The surface we were looking at is a β-strand near the C-terminus of the target, together with the loops around it. The target is a phosphate ABC transporter substrate-binding protein from Pseudomonadota, possibly just one domain of it, and the binder is a nanobody.

Here is the target: MATIASAGSIAVITGADGKGVGVSKDEIANIYLGNSSTYGNDITANPVDHSTGSATRKKFLKAVIGKSEQDFARHWSTRRFSGRGNPPKQLSGDSAVKRWVAENPDAIGYIDGKSMDKTVKLLLIIP

And here is the starting nanobody: QVQLQESGGGLVQAGGSLRLSCAASGRTSSDITIGWFRQAPGKEREFVATINWSDGSTYYTDSVKGRFTISRDNAKNTVYLQMNSLKPDDTAVYYCAAISGLYTGELLEFLAQYWGQGTQVTVSS

Backbone model:
């Protein structure tokens, strides 16, 4: 293992050759809430999520978006009913998220900071 | 985007002091962590110190603890590295680096998102 970020952190990531270099917490929140499809004004962001119930997902939603899983589901239920998009695709575990963002140029995801490695590019670290 | 510019390097005798500056521009939020790395000739770049911009918490590599102090000036968007009791082994190019987000601990080189151009510090015997 090349390195370890601090315990309990969340790393927001993209593929190693992604164009973004860093983003704010508010930009990430807007992408996951469907309020924006880009960061840095021009860089396309297709978010991926973790499975409902995962500890990593609960931490991310609380720390970045300020919502419980229930509130996040309610937000997206309202948006889907209004024809305003679909919630982010869910993947099972950090390895799946890393593989997905490495293979999908416009994807962003999040992982436990301990899972961070050189196969992906960091966009934001959240304690 | 964040742009980093170091200054303050130079030649100093062993036992002396220098203060490096890292001016950060383009920053729109306080959610940033800034640190210093150094690279001696023929060696890999190594971590020196970090500061979390929001709460000012700091972290240092063991070889500089007690001698180096990292600090910030919010009004100037500038981070300082005060280097005291300098040794010839501190001779290196010093790089300012940053990561988006608030982080306490050793900043790992591959996580750094923004880099300055470096400033030379030479400590003579």
């Amino acid at each position: 293992m090349a390195t370890i970020a601090s315990a309990g952190s969340i790393a927001v990531i993209t593929g190693a050759d992604g164009k973004g270099v860093g983003v704010s917490k508010d930009e990430i929140a807007n992408i996951y809430l469907g309020n924006s499809s880009t960061y840095g004004n021009d860089i396309t962001a297709n978010p991926v999520d973790h499975s409902t119930g995962s500890a990593t997902r609960k931490k991310f939603l609380k720390a970045v978006i300020g919502k419980s899983e229930q509130d996040f589901a309610r937000h997206w239920s309202t948006r889907r009913f209004s024809g305003r998009g679909n919630p982010p695709k869910q993947l099972s575990g950090d390895s799946a998220v890393k593989r997905w963002v490495a293979e999908n140029p416009d994807a962003i995801g999040y992982i436990d900071g301990k899972s961070m490695d050189k196969t992906v590019k960091l966009l934001l670290i959240i304690p | 985007q964040v742009q980093l510019q170091e200054s303050g390097g130079g030649l100093v005798q062993a036992g002396g002091s220098l203060r490096l500056s890292c001016a950060a521009s383009g920053r729109t939020s306080s959610d940033i962590t800034i640190g210093w790395f150094r690279q001696a000739p023929g060696k890999e770049r190594e971590f020196v110190a970090t500061i979390n911009w929001s709460d000012g918490s700091t972290y240092y590599t063991d070889s500089v603890k007690g001698r180096f102090t990292i600090s910030r000036d919010n009004a100037k968007n500038t981070v300082y590295l005060q280097m005291n009791s300098l040794k010839p082994d501190d001779t290196a190019v010093y790089y300012c680096a940053a990561i988006s987000g608030l982080y306490t601990g050793e900043l790992l080189e591959f996580l750094a998102q923004y880099w300055g151009q470096g400033t030379q510090v030479t400590v003579s015997s």

Every structure and effect I describe came from computation, and none from experiment. I number residues sequentially along each chain, without an antibody numbering scheme. Swaps were always made in the nanobody, on the best design so far, which I call the current lead.

We began in CDR3, with proline in place of Thr104 and glutamate in place of Gln113. The starting nanobody had no reliable placement on the target, so neither old residue had known partners. This variant behaved, in prediction, as a compromised binder. It could not be placed reliably either, which left no contacts to explain the decline.

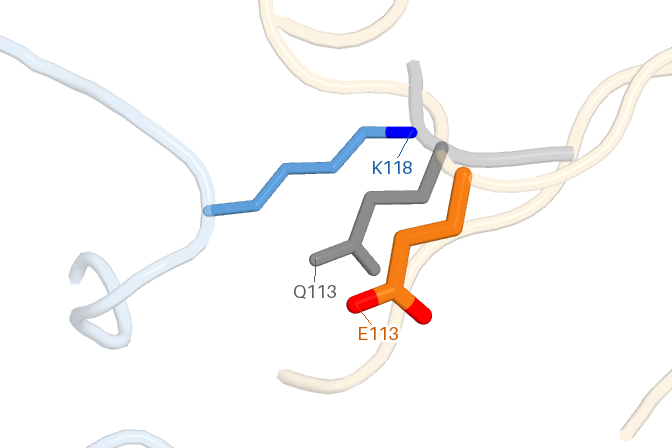
Glutamate in place of Gln113 near target Lys118, the old binder laid onto the new pose, with the old side chain gray, the new one orange and target residues blue. Here and below, any dashes link polar atoms that lie close in one sampled model; the text counts only contacts that most of the models share.

Next came tyrosine in place of Phe110, another CDR3 residue with no established partners. When it came to this swap, predicted binding got better, and the design became the current lead. The nanobody now had a credible pose, with Tyr110 against the target's Asp117 and Lys118. A ring carrying a hydroxyl probably suited that charged loop better than a purely hydrophobic one.

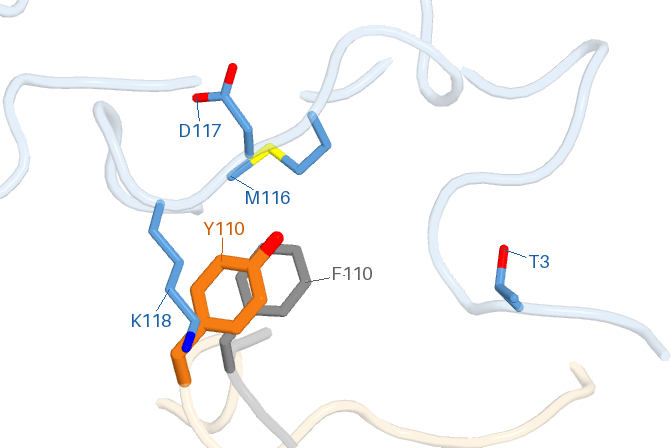
Tyrosine in place of Phe110, with target Thr3, Met116, Asp117 and Lys118.

Over in CDR2, we had arginine in place of Asn52, which made no consistent contact with the target. Given this swap, predicted binding dropped sharply. The pose became uncertain, and the contacts did not say why. Perhaps the long, charged side chain disturbed the nanobody's own loops.

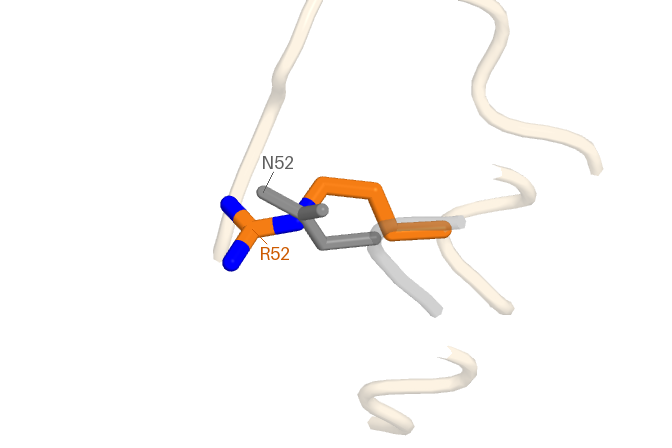
Arginine in place of Asn52, with no target residue close enough to be drawn.

Back in CDR3, the next design put asparagine in place of Ser100. The serine lay against the target's Gly22 and made a backbone-to-backbone hydrogen bond with its Ile125. For this variant, the computed strength of binding shrank greatly. No trustworthy pose remained. Where two backbones come this close, a larger side chain may make the fit less favorable.

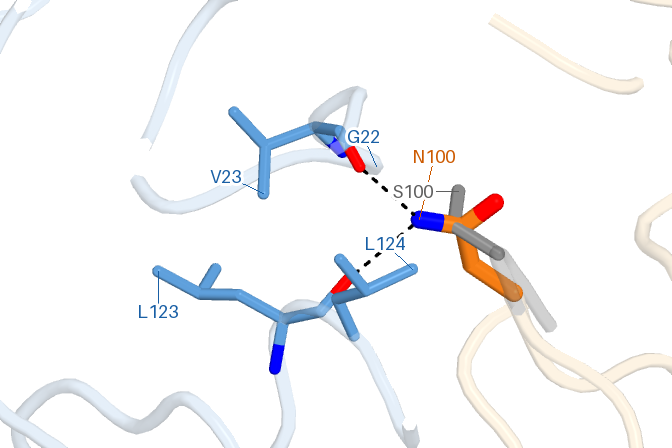
Asparagine in place of Ser100, with target Gly22, Val23, Leu123 and Leu124.

One position earlier, leucine went in place of Ile99, which rested against the target's Leu122 and Ile125. The variant was predicted to behave as a badly compromised binder, and its placement was unreliable. These side chains are equally large and similarly hydrophobic, so shape was the likely issue. Isoleucine branches next to the backbone, which favors an extended chain.

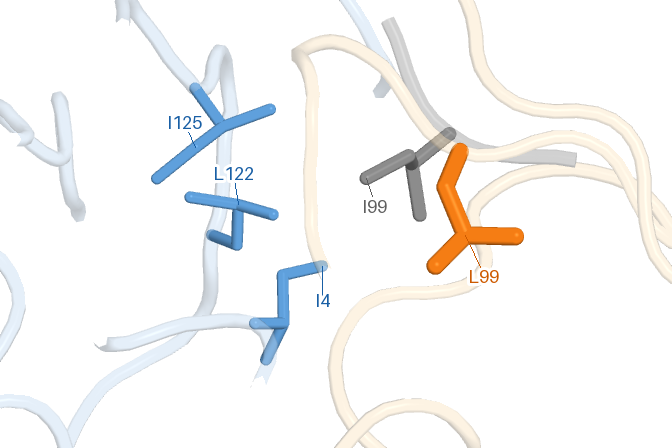
Leucine in place of Ile99, laid onto the earlier pose, with target Ile4, Leu122 and Ile125.

Then came proline in place of Glu106, a CDR3 residue that only grazed the target's N-terminus, from Met1 to Ile4. Here predicted binding got better, and the proline was carried forward. It just brushed the target's Ile4, and the nanobody's Tyr103 gave up a hydrogen bond to the backbone of target Thr3. Since the contacts did not account for the gain, I suspect that proline stiffened the loop in a useful shape.

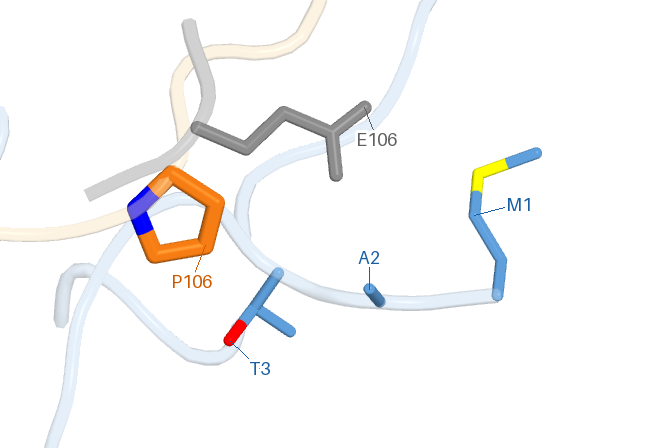
Proline in place of Glu106, with target Met1, Ala2 and Thr3.

The next design paired glycine in place of Leu108 with histidine in place of Tyr110. The leucine had touched the target's Ile4, and the tyrosine its Asp117 and Lys118. With both swaps, modelled binding fell steeply, and the pose was no longer dependable. Glycine may have loosened the loop, or the smaller histidine ring may have covered the target less well. We could not separate the two.

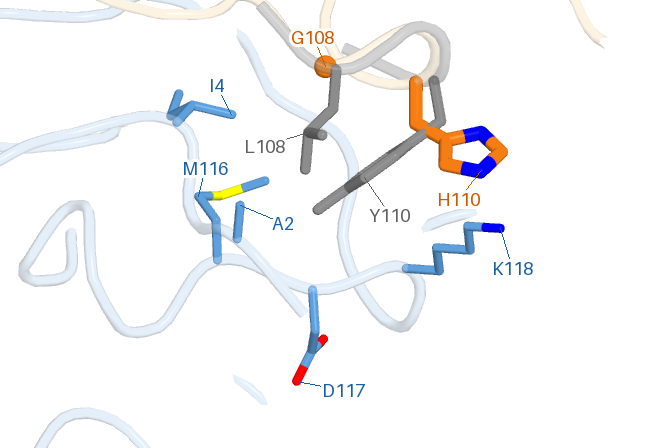
Histidine in place of Tyr110 and glycine in place of Leu108, laid onto the earlier pose, with target Ala2, Ile4, Met116, Asp117 and Lys118.

Asparagine in place of Ser100 then came up on the lead carrying Pro106. The serine still met the target's Gly22 and bonded through its backbone to Ile125. The predicted strength of binding again shrank greatly, with no reliable pose. Whatever the proline had contributed, it apparently did not make this position more tolerant.

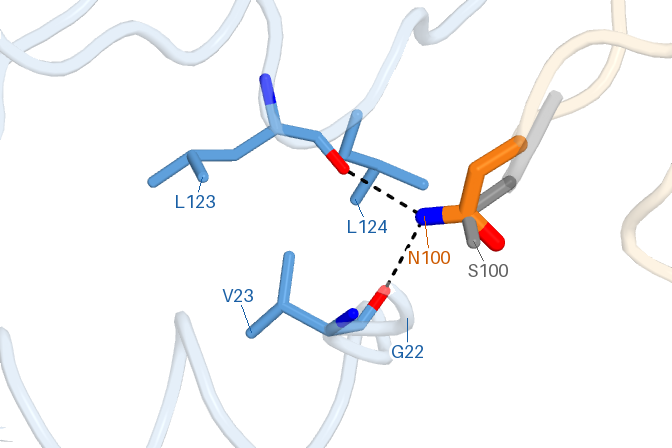
Asparagine in place of Ser100 on the Pro106 lead, with target Gly22, Val23, Leu123 and Leu124.

We moved to phenylalanine in place of Leu111, a CDR3 residue nestled among the target's Ile4, Met116 and Leu122. In the model, this variant behaved as a severely compromised binder. The ring kept the same partners, but the nanobody's Leu102 lost touch with target Pro127. The extra bulk may have displaced the loop as it was then built.

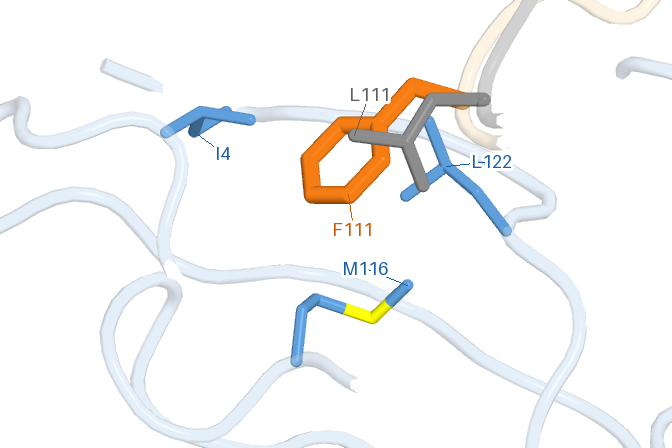
Phenylalanine in place of Leu111, with target Ile4, Met116 and Leu122.

The following design combined that same swap with proline in place of Leu108. Both leucines had touched the target's Ile4, and Leu111 also its Met116 and Leu122. For the pair, predicted binding got better, and both swaps joined the current lead.

Pro108 had no regular partner, and Phe111 left Ile4 while staying against Met116 and Leu122. Elsewhere in the nanobody, Ser100 gained a hydrogen bond to the backbone of target Val23, Tyr110 gained one to the backbone of target Met116, and Tyr114 reached target Gly22. So proline changed the outcome for phenylalanine, perhaps by reshaping the loop to accommodate the ring. We never saw this proline alone.

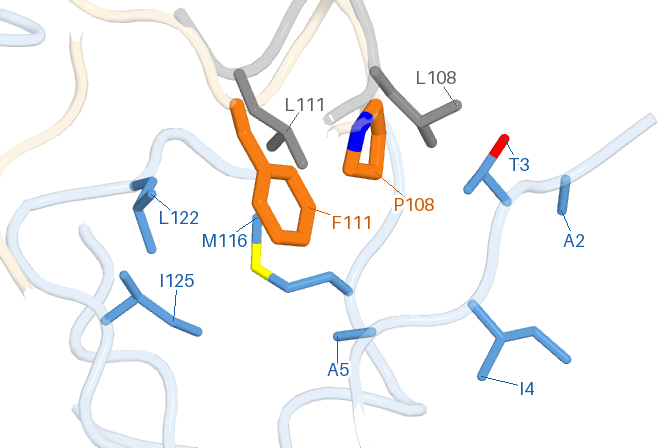
Phenylalanine in place of Leu111 and proline in place of Leu108, with target residues including Ile4, Met116, Leu122 and Ile125.

Next we had asparagine in place of Ser100 together with proline in place of Gln113. The serine touched the target's Gly22 and bonded to the backbone of Val23 and Ile125, while the glutamine bonded to the backbone of target Leu122 and Leu123. Given these swaps, computed binding dropped a long way.

Asn100 kept the serine's contacts, and even added one with target Leu124 and a bond to the Leu123 backbone. Pro113 merely leaned on target Lys121, without the glutamine's bonds. The nanobody's Leu102 also lost its backbone bond to target Ile125, and Tyr114 left target Gly22. Proline cannot donate a hydrogen bond, which plausibly mattered, but either swap could have upset the pairing.

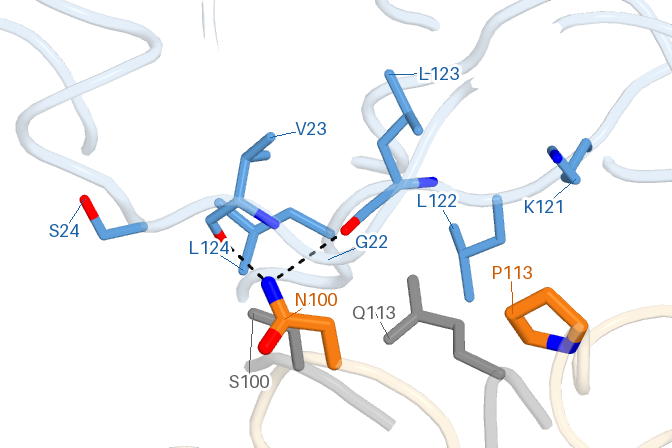
Asparagine in place of Ser100 and proline in place of Gln113, with target Gly22 to Ser24 and Lys121 to Leu124.

In CDR1, a design put tyrosine in place of Ile32 and isoleucine in place of Thr33. Neither old residue had a lasting contact with the target. For this variant, the predicted strength of binding grew, and it became the current lead.

Tyr32 only skimmed the target's Gly22, and Ile33 its Ile125. Meanwhile the nanobody's Gln113 gained contact with target Gly20 and Val21, Ile99 left target Leu122 and Ile125, and Tyr103 left target Ala5. The larger side chains may have helped by reseating CDR3, although neither swap could be credited individually.

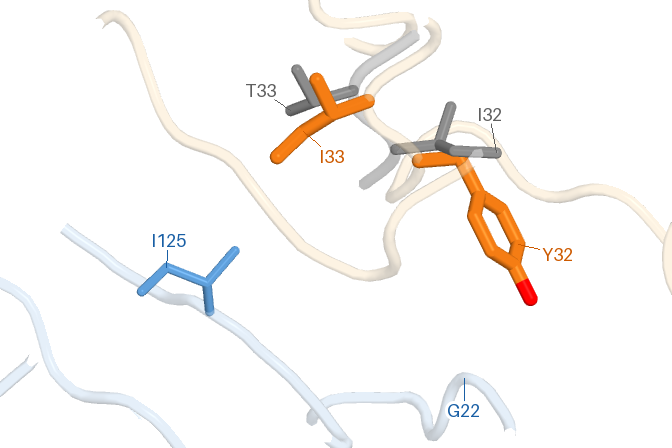
Isoleucine in place of Thr33 and tyrosine in place of Ile32, with target Gly22 and Ile125.

Then came lysine in place of Ile33 and valine in place of Pro108. The isoleucine had lightly touched the target's Ile125, and the proline had no regular partner. This variant was modelled as a heavily compromised binder, with an uncertain pose. A charge beside a hydrophobic residue could have been responsible, as could the loss of proline's constraint on the loop.

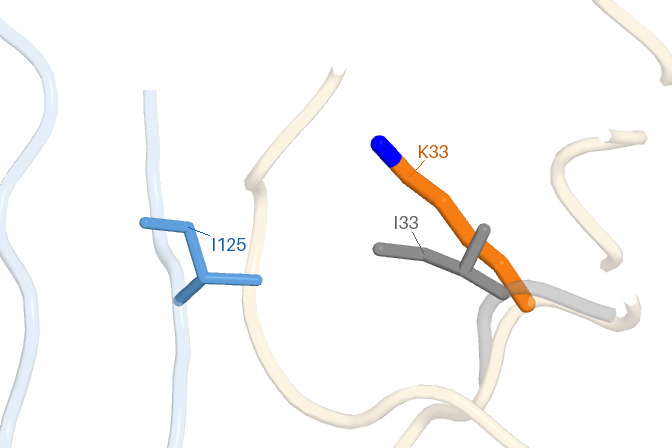
Lysine in place of Ile33, laid onto the earlier pose, with target Ile125.

Two CDR3 tyrosines changed next, with phenylalanine in place of Tyr103 and isoleucine in place of Tyr114. The first had lain against the target's Ser9 and Ile125, and the second had bonded to the backbone of its Gly22. With this pair, predicted binding got worse.

Phe103 held on to Ile125 but not Ser9, and Ile114 made no stable contact. The nanobody's Gln113 left target Gly20, while its Gln1 picked up target Val21. Each swap removed a hydroxyl along with a polar partner, so either might have contributed.

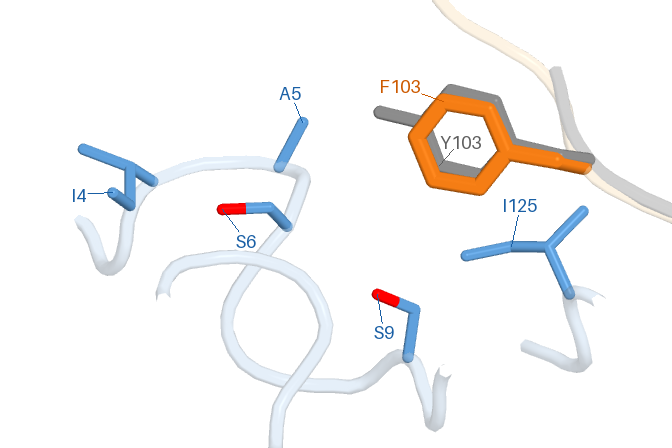
Phenylalanine in place of Tyr103, with target Ile4, Ala5, Ser6, Ser9 and Ile125.

Another design had just leucine in place of Tyr103, the ring spanning the target's Ser9 and Ile125. Given this swap, expected binding dropped sharply. Leucine hardly reached Ile125, and the nanobody's Gln113 lost its bond to the backbone of target Leu123. Set beside the milder decline with phenylalanine, this suggested that the position needed the reach and flat face of an aromatic ring.

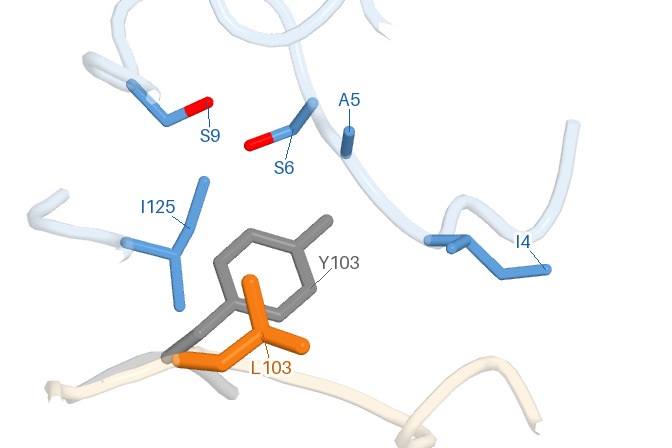
Leucine in place of Tyr103, with target Ile4, Ala5, Ser6, Ser9 and Ile125.

We also had asparagine in place of both Ser100 and Gln113. The serine still touched the target's Gly22 and bonded to Val23 and Ile125. The glutamine ran along target Gly20 to Gly22 and bonded to the backbone of Leu122 and Leu123. For this variant, the predicted strength of binding shrank.

Asn100 kept the serine's contacts and added a bond to the Leu123 backbone. Asn113 touched target Lys121 and kept only the Leu122 bond, probably because it was too short to do more. The nanobody's Tyr114 lost its bond to target Gly22. New contacts from Tyr103 to target Ala5 and Ser6, and from Pro108 to target Ile4, evidently did not compensate, though I could not divide the blame between the swaps.

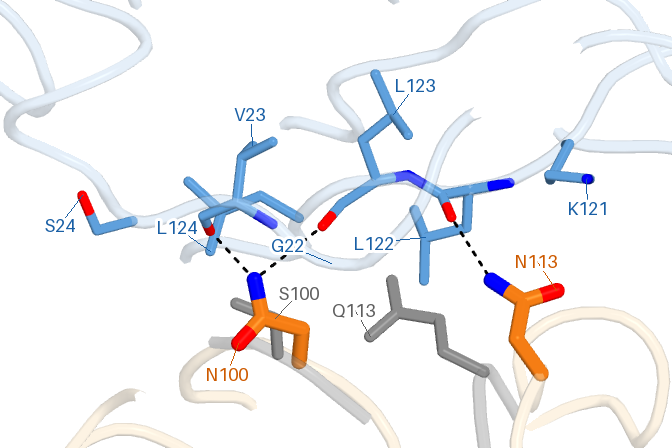
Asparagine in place of Ser100 and Gln113, with target Gly22 to Ser24 and Lys121 to Leu124.

That left the lead carrying Tyr32, Ile33, Pro106, Pro108, Tyr110 and Phe111 as the best design overall. It was predicted to bind far better than the start, and its interface was modelled with confidence.

Here is its sequence: QVQLQESGGGLVQAGGSLRLSCAASGRTSSDYIIGWFRQAPGKEREFVATINWSDGSTYYTDSVKGRFTISRDNAKNTVYLQMNSLKPDDTAVYYCAAISGLYTGPLPEYFAQYWGQGTQVTVSS

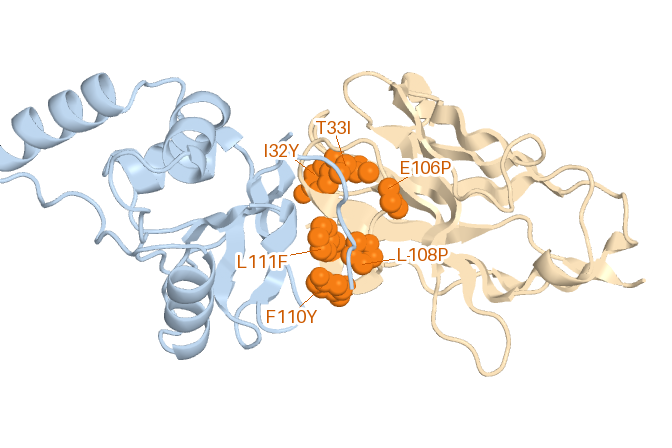
The whole final complex, with the target pale blue, the nanobody pale orange and the side chains that differ from the start as orange spheres.

So what did this target want? The predictions favored a CDR3 that paired with its strand, with the nanobody's Ser100 and Leu102 bonding backbone to backbone with target Ile125, and Leu102 resting on target Pro127. They favored polar groups that could reach the target's backbone: a small serine at 100 for Val23, a long glutamine at 113 for Leu122 and Leu123, and tyrosine at 114 for Gly22.

Aromatic rings supplied much of the rest. Tyr103 covered the target's Ser9 and Ile125, while Tyr110 lay along Met116 to Lys118 and bonded to the backbone there. Phe111 met the target's hydrophobic Met116, Leu122 and Ile125, but was favored only in the company of Pro108. Proline at 106 and the Tyr32–Ile33 pair seemed to help by shaping the interface from its edges.

As for what to avoid, the predictions went against asparagine at 100, leucine at 99 or 103, and arginine at 52. They also disfavored every design that replaced Gln113, Tyr110, Tyr114, Pro108 or Ile33, although each of those swaps was seen only alongside another.